# Nanobody contacts on a helical patch of a repressor protein

A leucine on a short helix of the target, a repressor protein, sat at the centre of the site, between prolines and near a loop ending in glutamate. The binder was a nanobody, numbered here sequentially along its chain, as is the target. All structures and binding effects were computed, and none was measured in a laboratory.

Target: MKDRELIERLGGTAAVAVSLGTSYQRVYNWTTRGIPPAVKLEHPELFLSEEPPVLPRRKRGRAAKPSEETPEPTP

Starting nanobody: QVQLVESGGALVQPGGSLRLSCAASGFTSSIDAARWYRQAPGKEREWVAGMLYDNGVTSYEDSVKGRFTISRDDARNTVYLQMNSLKPEDTAVYYCNVYSGRNYWGQGTQVTVSS

Predicted structure:
């Protein structure tokens, strides 16, 4: 599987960037230059798996939350 | 019944060398990567070195670059870590990891660098 296809199967550039704590641009560059060997070795379950997971994606500019509560501490 | 067995850990003086071995057996699928980790007392396990099997490319944590070398012997199904110019901060239990569809771990081998 090519590295570009793998990034897509993982959920796309944004999902990978969020999961690794790195920039969108850095992961986007991997789609053309390949994923660095050090990154594959640090995260083999993502990049060396025959069945890579689908990563959660942090949405850009989420419009609203249905509800948000801060639990009151017990006295 | 996959098994990884590390060996070669010892007590050594600063500046010394050790070679760790990781004998792999029982794998029915291809090995995709081998890695060495270490864990010092009271610290989190940290990655040290790794090798991709498909192209032989290696990578190292910055503090060991130029001193440590990962290699393999496919005929013996063994992964090595050659450690040169050892420092007291290299003291740790060293773990072999092999990725073949999942992560497999060895039991660890103790390396102690002390004068």
């Amino acid at each position: 599987m090519k590295d570009r296809e793998l990034i897509e199967r993982l959920g796309g550039t944004a999902a990978v960037a969020v999961s690794l704590g790195t920039s969108y641009q850095r992961v986007y560059n991997w789609t053309t230059r390949g994923i660095p060997p050090a990154v594959k070795l640090e995260h083999p379950e993502l990049f060396l798996s025959e069945e890579p997971p689908v990563l959660p994606r942090r949405k850009r500019g989420r419009a609203a939350k249905p509800s948000e509560e801060t639990p009151e501490p017990t006295p | 019944q996959v098994q990884l067995v590390e060996s070669g850990g010892a007590l050594v003086q600063p500046g010394g060398s050790l070679r760790l071995s990781c004998a792999a057996s029982g794998f029915t699928s291809s090995i995709d990567a081998a890695r060495w980790y270490r864990q010092a007392p009271g610290k989190e396990r940290e990655w040290v070195a790794g090798m991709l099997y498909d192209n032989g490319v290696t990578s190292y944590e910055d503090s060991v670059k130029g001193r440590f070398t990962i290699s393999r012997d496919d005929a013996r199904n063994t992964v090595y870590l050659q450690m040169n110019s050892l420092k007291p901060e290299d003291t740790a239990v060293y773990y072999c990891n092999v990725y073949s569809g999942r992560n497999y771990w060895g039991q660890g081998t103790q390396v102690t660098v002390s004068s």

Initially, binder Arg35 hydrogen-bonded to the backbone of that leucine, target Leu41, and lay against Leu41 and Pro44. Binder Leu52 met target Pro37, Lys40, Leu41 and Leu48, while binder Tyr99 covered target Pro44, Glu45 and Leu48. Each round made swaps in the template, the best design so far, and was compared with it.

## The central helices

In round 1, Asp32→Gln + Ala33→Leu + Arg35→Met + Gly50→Ile gave a poorer predicted binder. The model could not place it reliably. Methionine cannot make the side-chain hydrogen bond that Arg35 gave to target Leu41, and the larger residues at 33 and 50 may have crowded that leucine, but these effects were not separated.

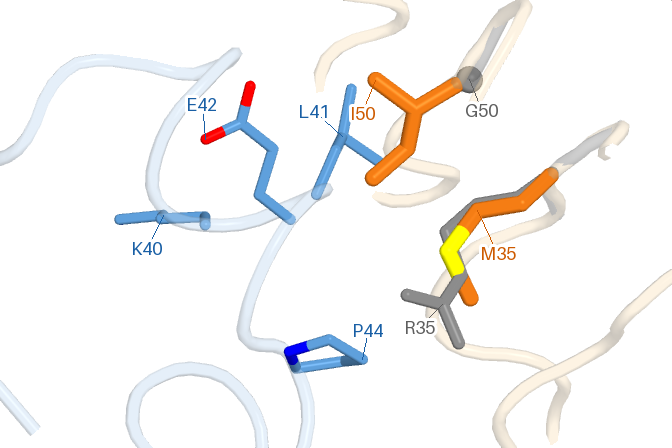
Arg35→Met and Gly50→Ile on the template's pose near target Leu41 and Pro44, with old side chains gray, new ones orange and target residues blue. Dashes in these pictures mark polar contacts in a single prediction; the text goes by what most predictions agree on, which may be fewer bonds.

Round 2, Met51→Phe + Ser59→Asn + Tyr99→Ile + Asn103→Leu, lowered predicted affinity and left the pose uncertain. Binder Met51 and Asn103 had only grazed the target and Ser59 had rested on target Ala38, so Tyr99 had the most contact to lose.

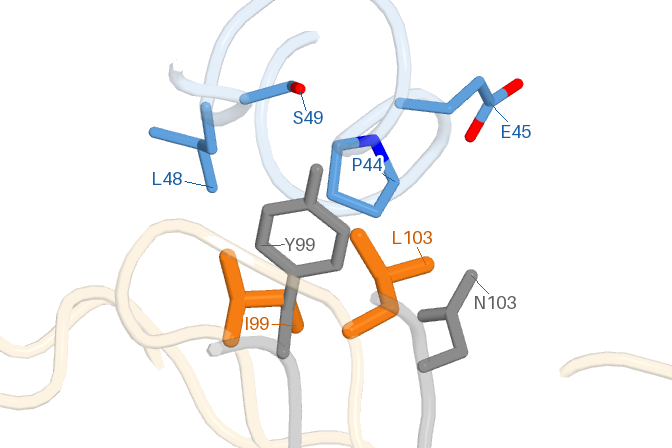
Tyr99→Ile and Asn103→Leu beside target Pro44, Glu45 and Leu48.

Tyr99→Ile alone, in round 3, was predicted to be deleterious. No dependable pose emerged. A flat ring probably covers target Pro44 and Glu45 better than a short, branched side chain.

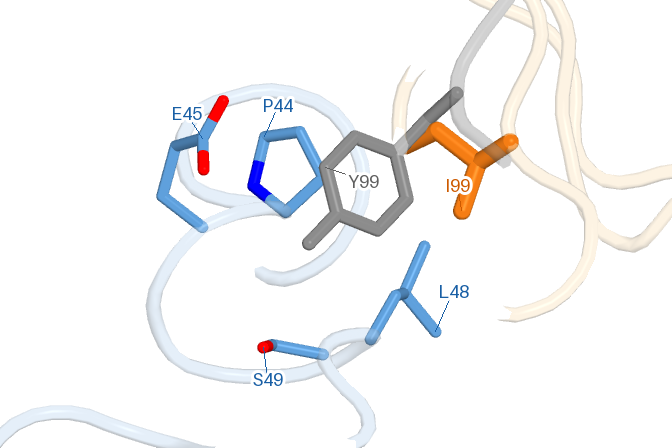
Tyr99→Ile beside target Pro44, Glu45 and Leu48.

## CDR2 and the Pro37 end

With Ser59→Gly in round 4, the nanobody was less likely to bind, by the model. Its position on the target became unclear. Glycine removed the side chain that had met target Ala38 and may also have loosened the binder's strand.

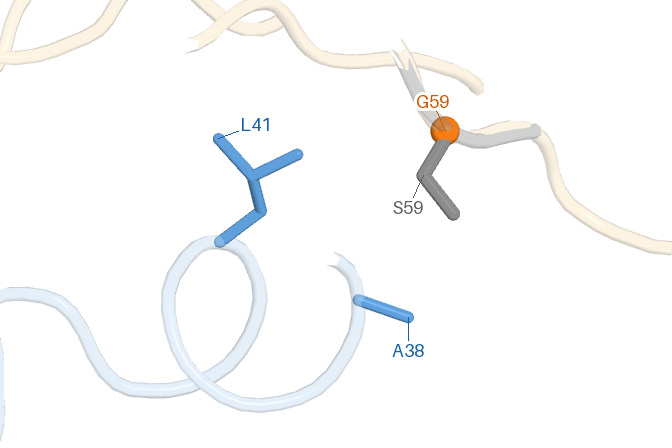
Ser59→Gly on the template's pose near target Ala38 and Leu41.

Round 5 combined Ala33→Tyr + Leu52→Tyr + Ser59→Ile, and predicted affinity fell. The complex was not modelled with confidence. Every swap added bulk near target Ala38, Leu41 or Leu48, so crowding was plausible, though no single swap could be blamed.

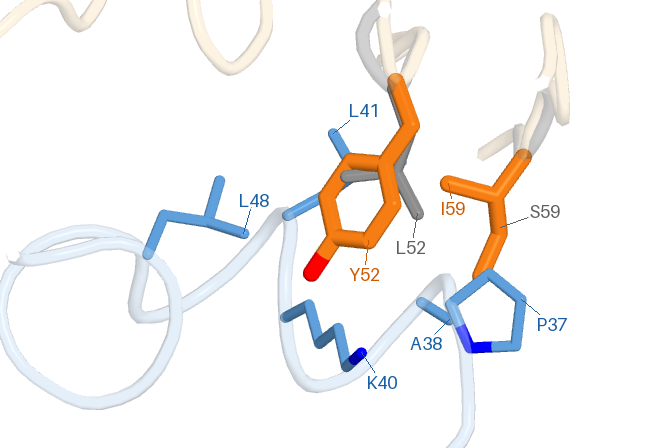
Leu52→Tyr and Ser59→Ile on the template's pose near target Pro37, Ala38 and Leu41.

Leu52→Pro made a poorer predicted binder in round 6. It had no settled pose. Proline probably could not reach across the patch from target Pro37 to Leu48 as leucine had, and it may have distorted CDR2.

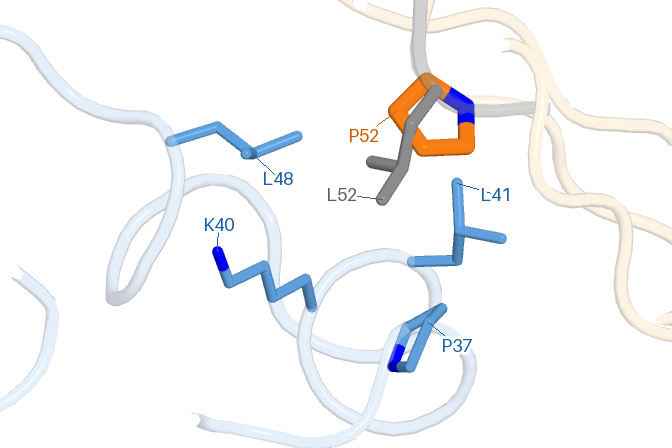
Leu52→Pro on the template's pose near target Pro37, Lys40, Leu41 and Leu48.

## The rim and the core

In round 7, Gly101→Arg was predicted to be beneficial and entered the template. Glycine at this CDR3 position had made no lasting contact, whereas arginine brushed target Glu50. Charge attraction may have helped, although so light a contact did not fully explain the gain.

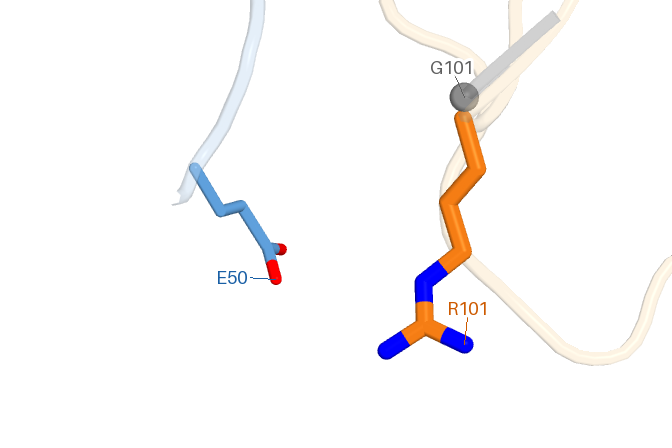
Gly101→Arg near target Glu50, with the old binder laid onto the new pose.

Round 8, Ala34→Val + Arg35→Phe + Gly50→Val + Met51→Ser, gave a much poorer predicted binder. The model found no trustworthy placement. All the replaced residues had bordered target Leu41, and phenylalanine could not supply the hydrogen bond of Arg35, which may have been part of the cost.

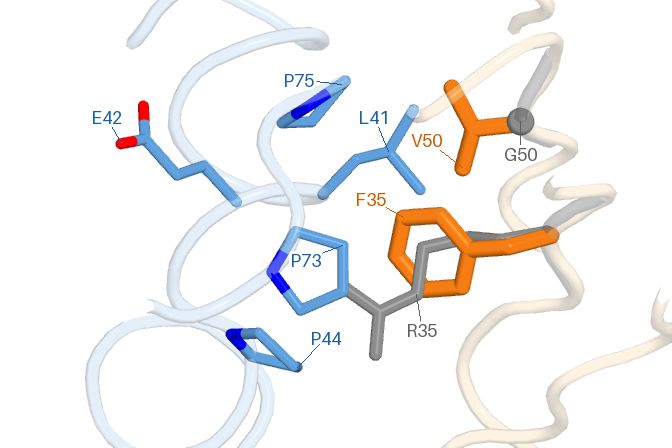
Arg35→Phe and Gly50→Val on the template's pose near target Leu41, Glu42 and Pro44.

Asp54→Val, in round 9, was predicted to be neutral and was not kept. Neither side chain at this CDR2 position held a contact with the target, which probably explained the tolerance.

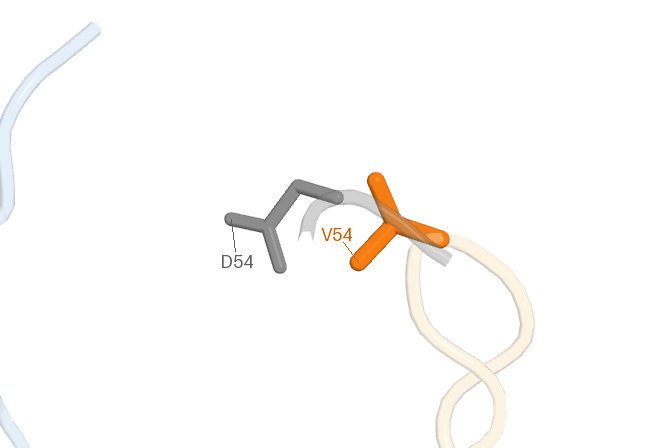
Asp54→Val, with no target residue close enough to be drawn.

After Ser59→Ile + Tyr99→Leu + Asn103→Glu in round 10, predicted affinity was far lower. The pose was unresolved. Position 99 again lost its ring, and binder Glu103 may have been repelled by target Glu45, which asparagine had lightly touched.

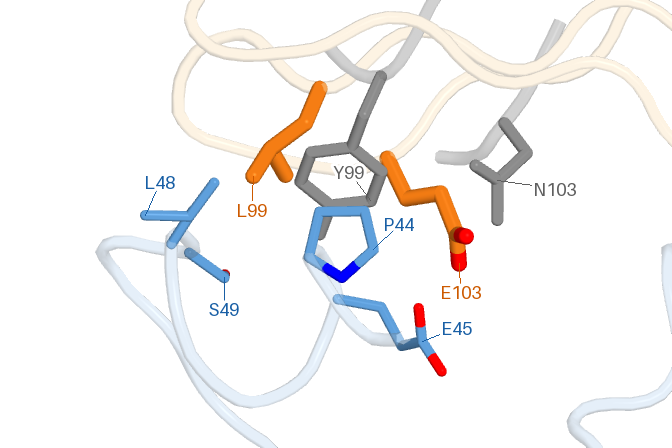
Tyr99→Leu and Asn103→Glu beside target Pro44, Glu45 and Leu48.

Round 11 tested Leu52→Asn, which left the nanobody far less likely to bind, by the model. No reliable complex formed in the prediction. Asparagine is close to leucine in size but polar, suggesting that target Pro37, Leu41 and Leu48 favored a nonpolar partner.

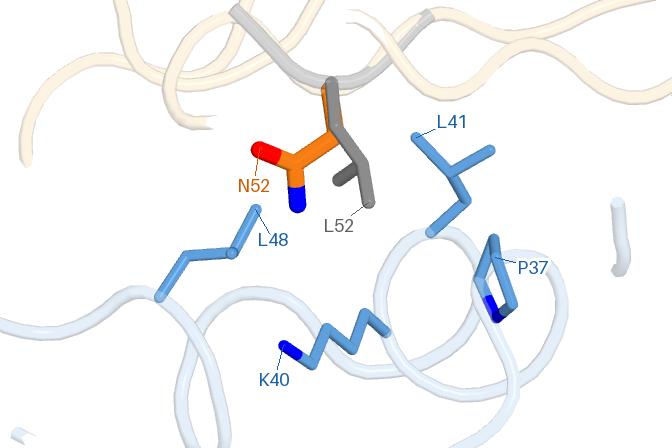
Leu52→Asn on the template's pose near target Pro37, Lys40, Leu41 and Leu48.

Arg35→Leu was predicted to be deleterious in round 12. Leucine contacted target Pro44 and Leu48 but lost the hydrogen bond to Leu41. The pose shifted, and binder Trp47 bonded to the Leu41 backbone instead, also touching Glu42. Meanwhile, binder Asp32, Leu52 and Tyr99 lost contact with target Leu48, Lys40 and Pro44, respectively. A donor at position 35 thus appeared to help hold the nanobody in register.

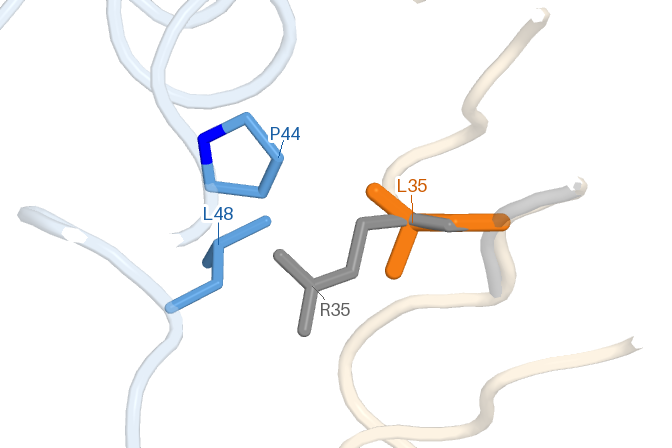
Arg35→Leu near target Pro44 and Leu48, with the old binder laid onto the new pose.

## The flanks of the patch

In round 13, Val57→Phe produced a better predicted binder, which became the template. Valine had reached only target Pro37, while phenylalanine extended over Ala38 and Leu41 as well. The ring probably buried nonpolar surface that valine had left uncovered.

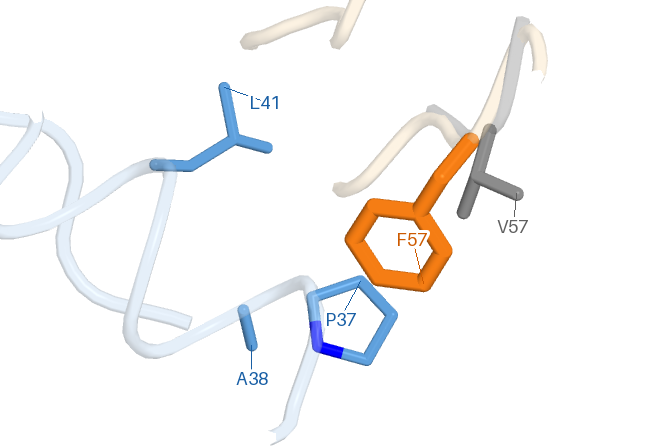
Val57→Phe against target Pro37, Ala38 and Leu41, with the old binder laid onto the new pose.

Round 14, Asp32→Arg + Leu52→Ile + Tyr99→Phe, raised predicted affinity, and all three swaps were carried forward. The pose shifted. Binder Arg32 formed a salt bridge with target Glu50, where aspartate had only skimmed Leu48. Binder Ile52 kept the nonpolar contacts of leucine but lost target Lys40, and binder Phe99 kept those of tyrosine and added target Ser49. The charge reversal was a plausible contributor but was not tested alone.

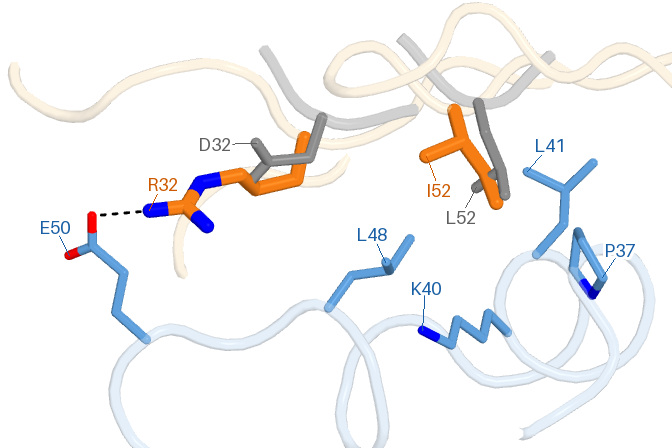
Leu52→Ile and Asp32→Arg with target Pro37, Leu41, Leu48 and Glu50.

With Ser29→His + Thr58→Ile + Ser59→Asp + Asn103→Phe, the round 15 design was more likely to bind, by the model, and replaced the template. Binder Phe103 lay against target Pro44 and Glu45, which asparagine had merely grazed. Positions 29 and 58 stayed clear of the target, and position 59 remained marginal. Elsewhere, binder Arg35 added a hydrogen bond to the target Glu42 backbone, Arg101 formed a salt bridge with target Glu50, and Ile52 reached target Lys40, although Phe99 lost target Leu48. The new ring offered the most direct explanation, but its share was unknown.

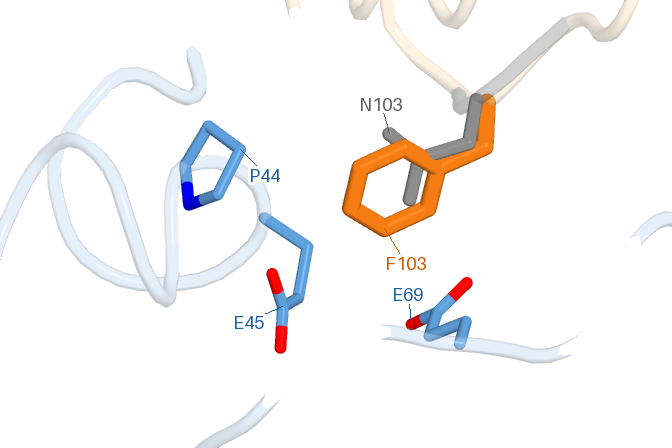
Asn103→Phe near target Pro44 and Glu45, with the old binder laid onto the new pose.

## Around Leu41 and Pro44

Round 16, Arg35→Lys + Met51→Leu + Phe103→Thr, left predicted affinity about the same, and the template stood. Lysine kept the hydrogen bond to target Leu41 but gave up Glu42 and Pro44. Binder Leu51 stayed peripheral, and Thr103 made no lasting contact. Binder Phe99 regained target Leu48, while Ile52 lost target Lys40 and Phe57 lost target Leu41. The contacts did not explain why these losses cost so little, and the result cautioned against crediting Phe103 alone for round 15.

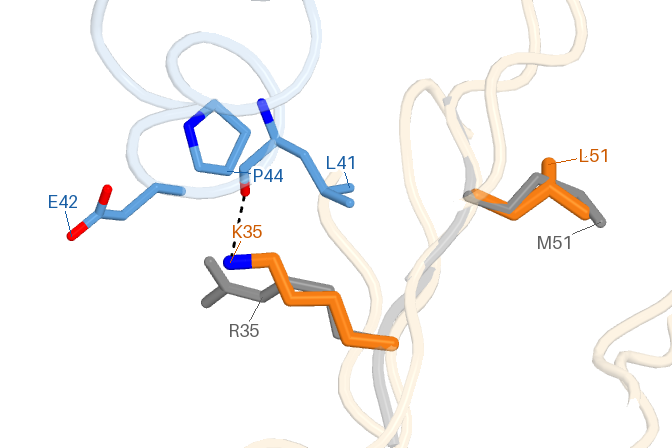
Arg35→Lys and Met51→Leu near target Leu41, Glu42 and Pro44.

In round 17, Arg35→Asn + Gly50→Tyr + Phe99→Tyr + Phe103→His was predicted to be strongly deleterious. The binder could not be confidently positioned. Asparagine was probably too short to reach the target backbone as arginine had, and Tyr50 may have crowded target Leu41. Tyrosine at 99 had served in earlier templates, making it a less likely cause.

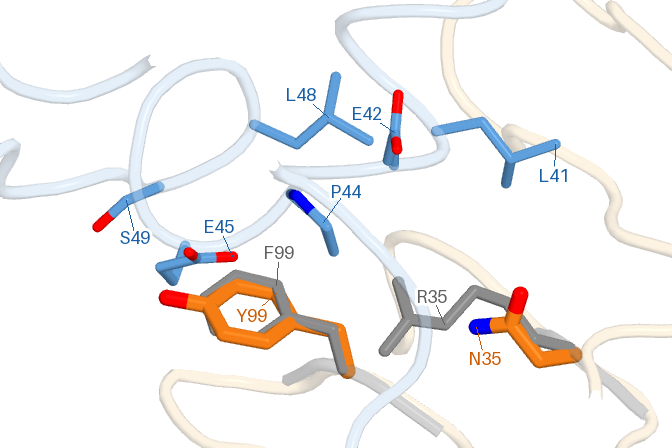
Phe99→Tyr and Arg35→Asn on the template's pose near target Leu41, Pro44 and Glu45.

## What the target favors

The round 15 design was the best overall, a far better predicted binder than the starting nanobody, with a confidently modelled interface.

Final nanobody: QVQLVESGGALVQPGGSLRLSCAASGFTHSIRAARWYRQAPGKEREWVAGMIYDNGFIDYEDSVKGRFTISRDDARNTVYLQMNSLKPEDTAVYYCNVFSRRFYWGQGTQVTVSS

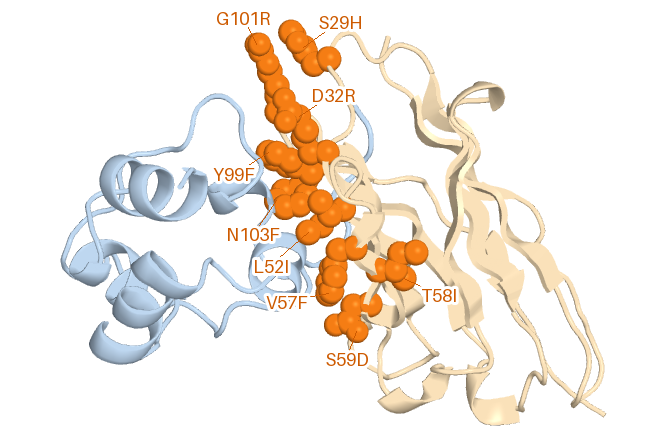
The final complex, with the target pale blue, the binder pale orange and side chains that differ from the start as orange spheres.

The predictions favored a long hydrogen-bond donor at binder position 35, arginine or possibly lysine, directed at the backbone of target Leu41. Around it, they favored leucine or isoleucine at 52 and phenylalanine at 57 over target Pro37 and Leu41, and an aromatic ring at 99 over target Pro44 and Glu45. A second ring at 103 fitted but appeared dispensable. At the rim, arginines at 32 and 101 complemented target Glu50.

The predictions disfavored proline or asparagine at 52, glycine at 59, aliphatic replacements at 99 and nonpolar residues at 35. Added bulk at 33 or 50 also warrants caution, although it appeared only alongside other swaps.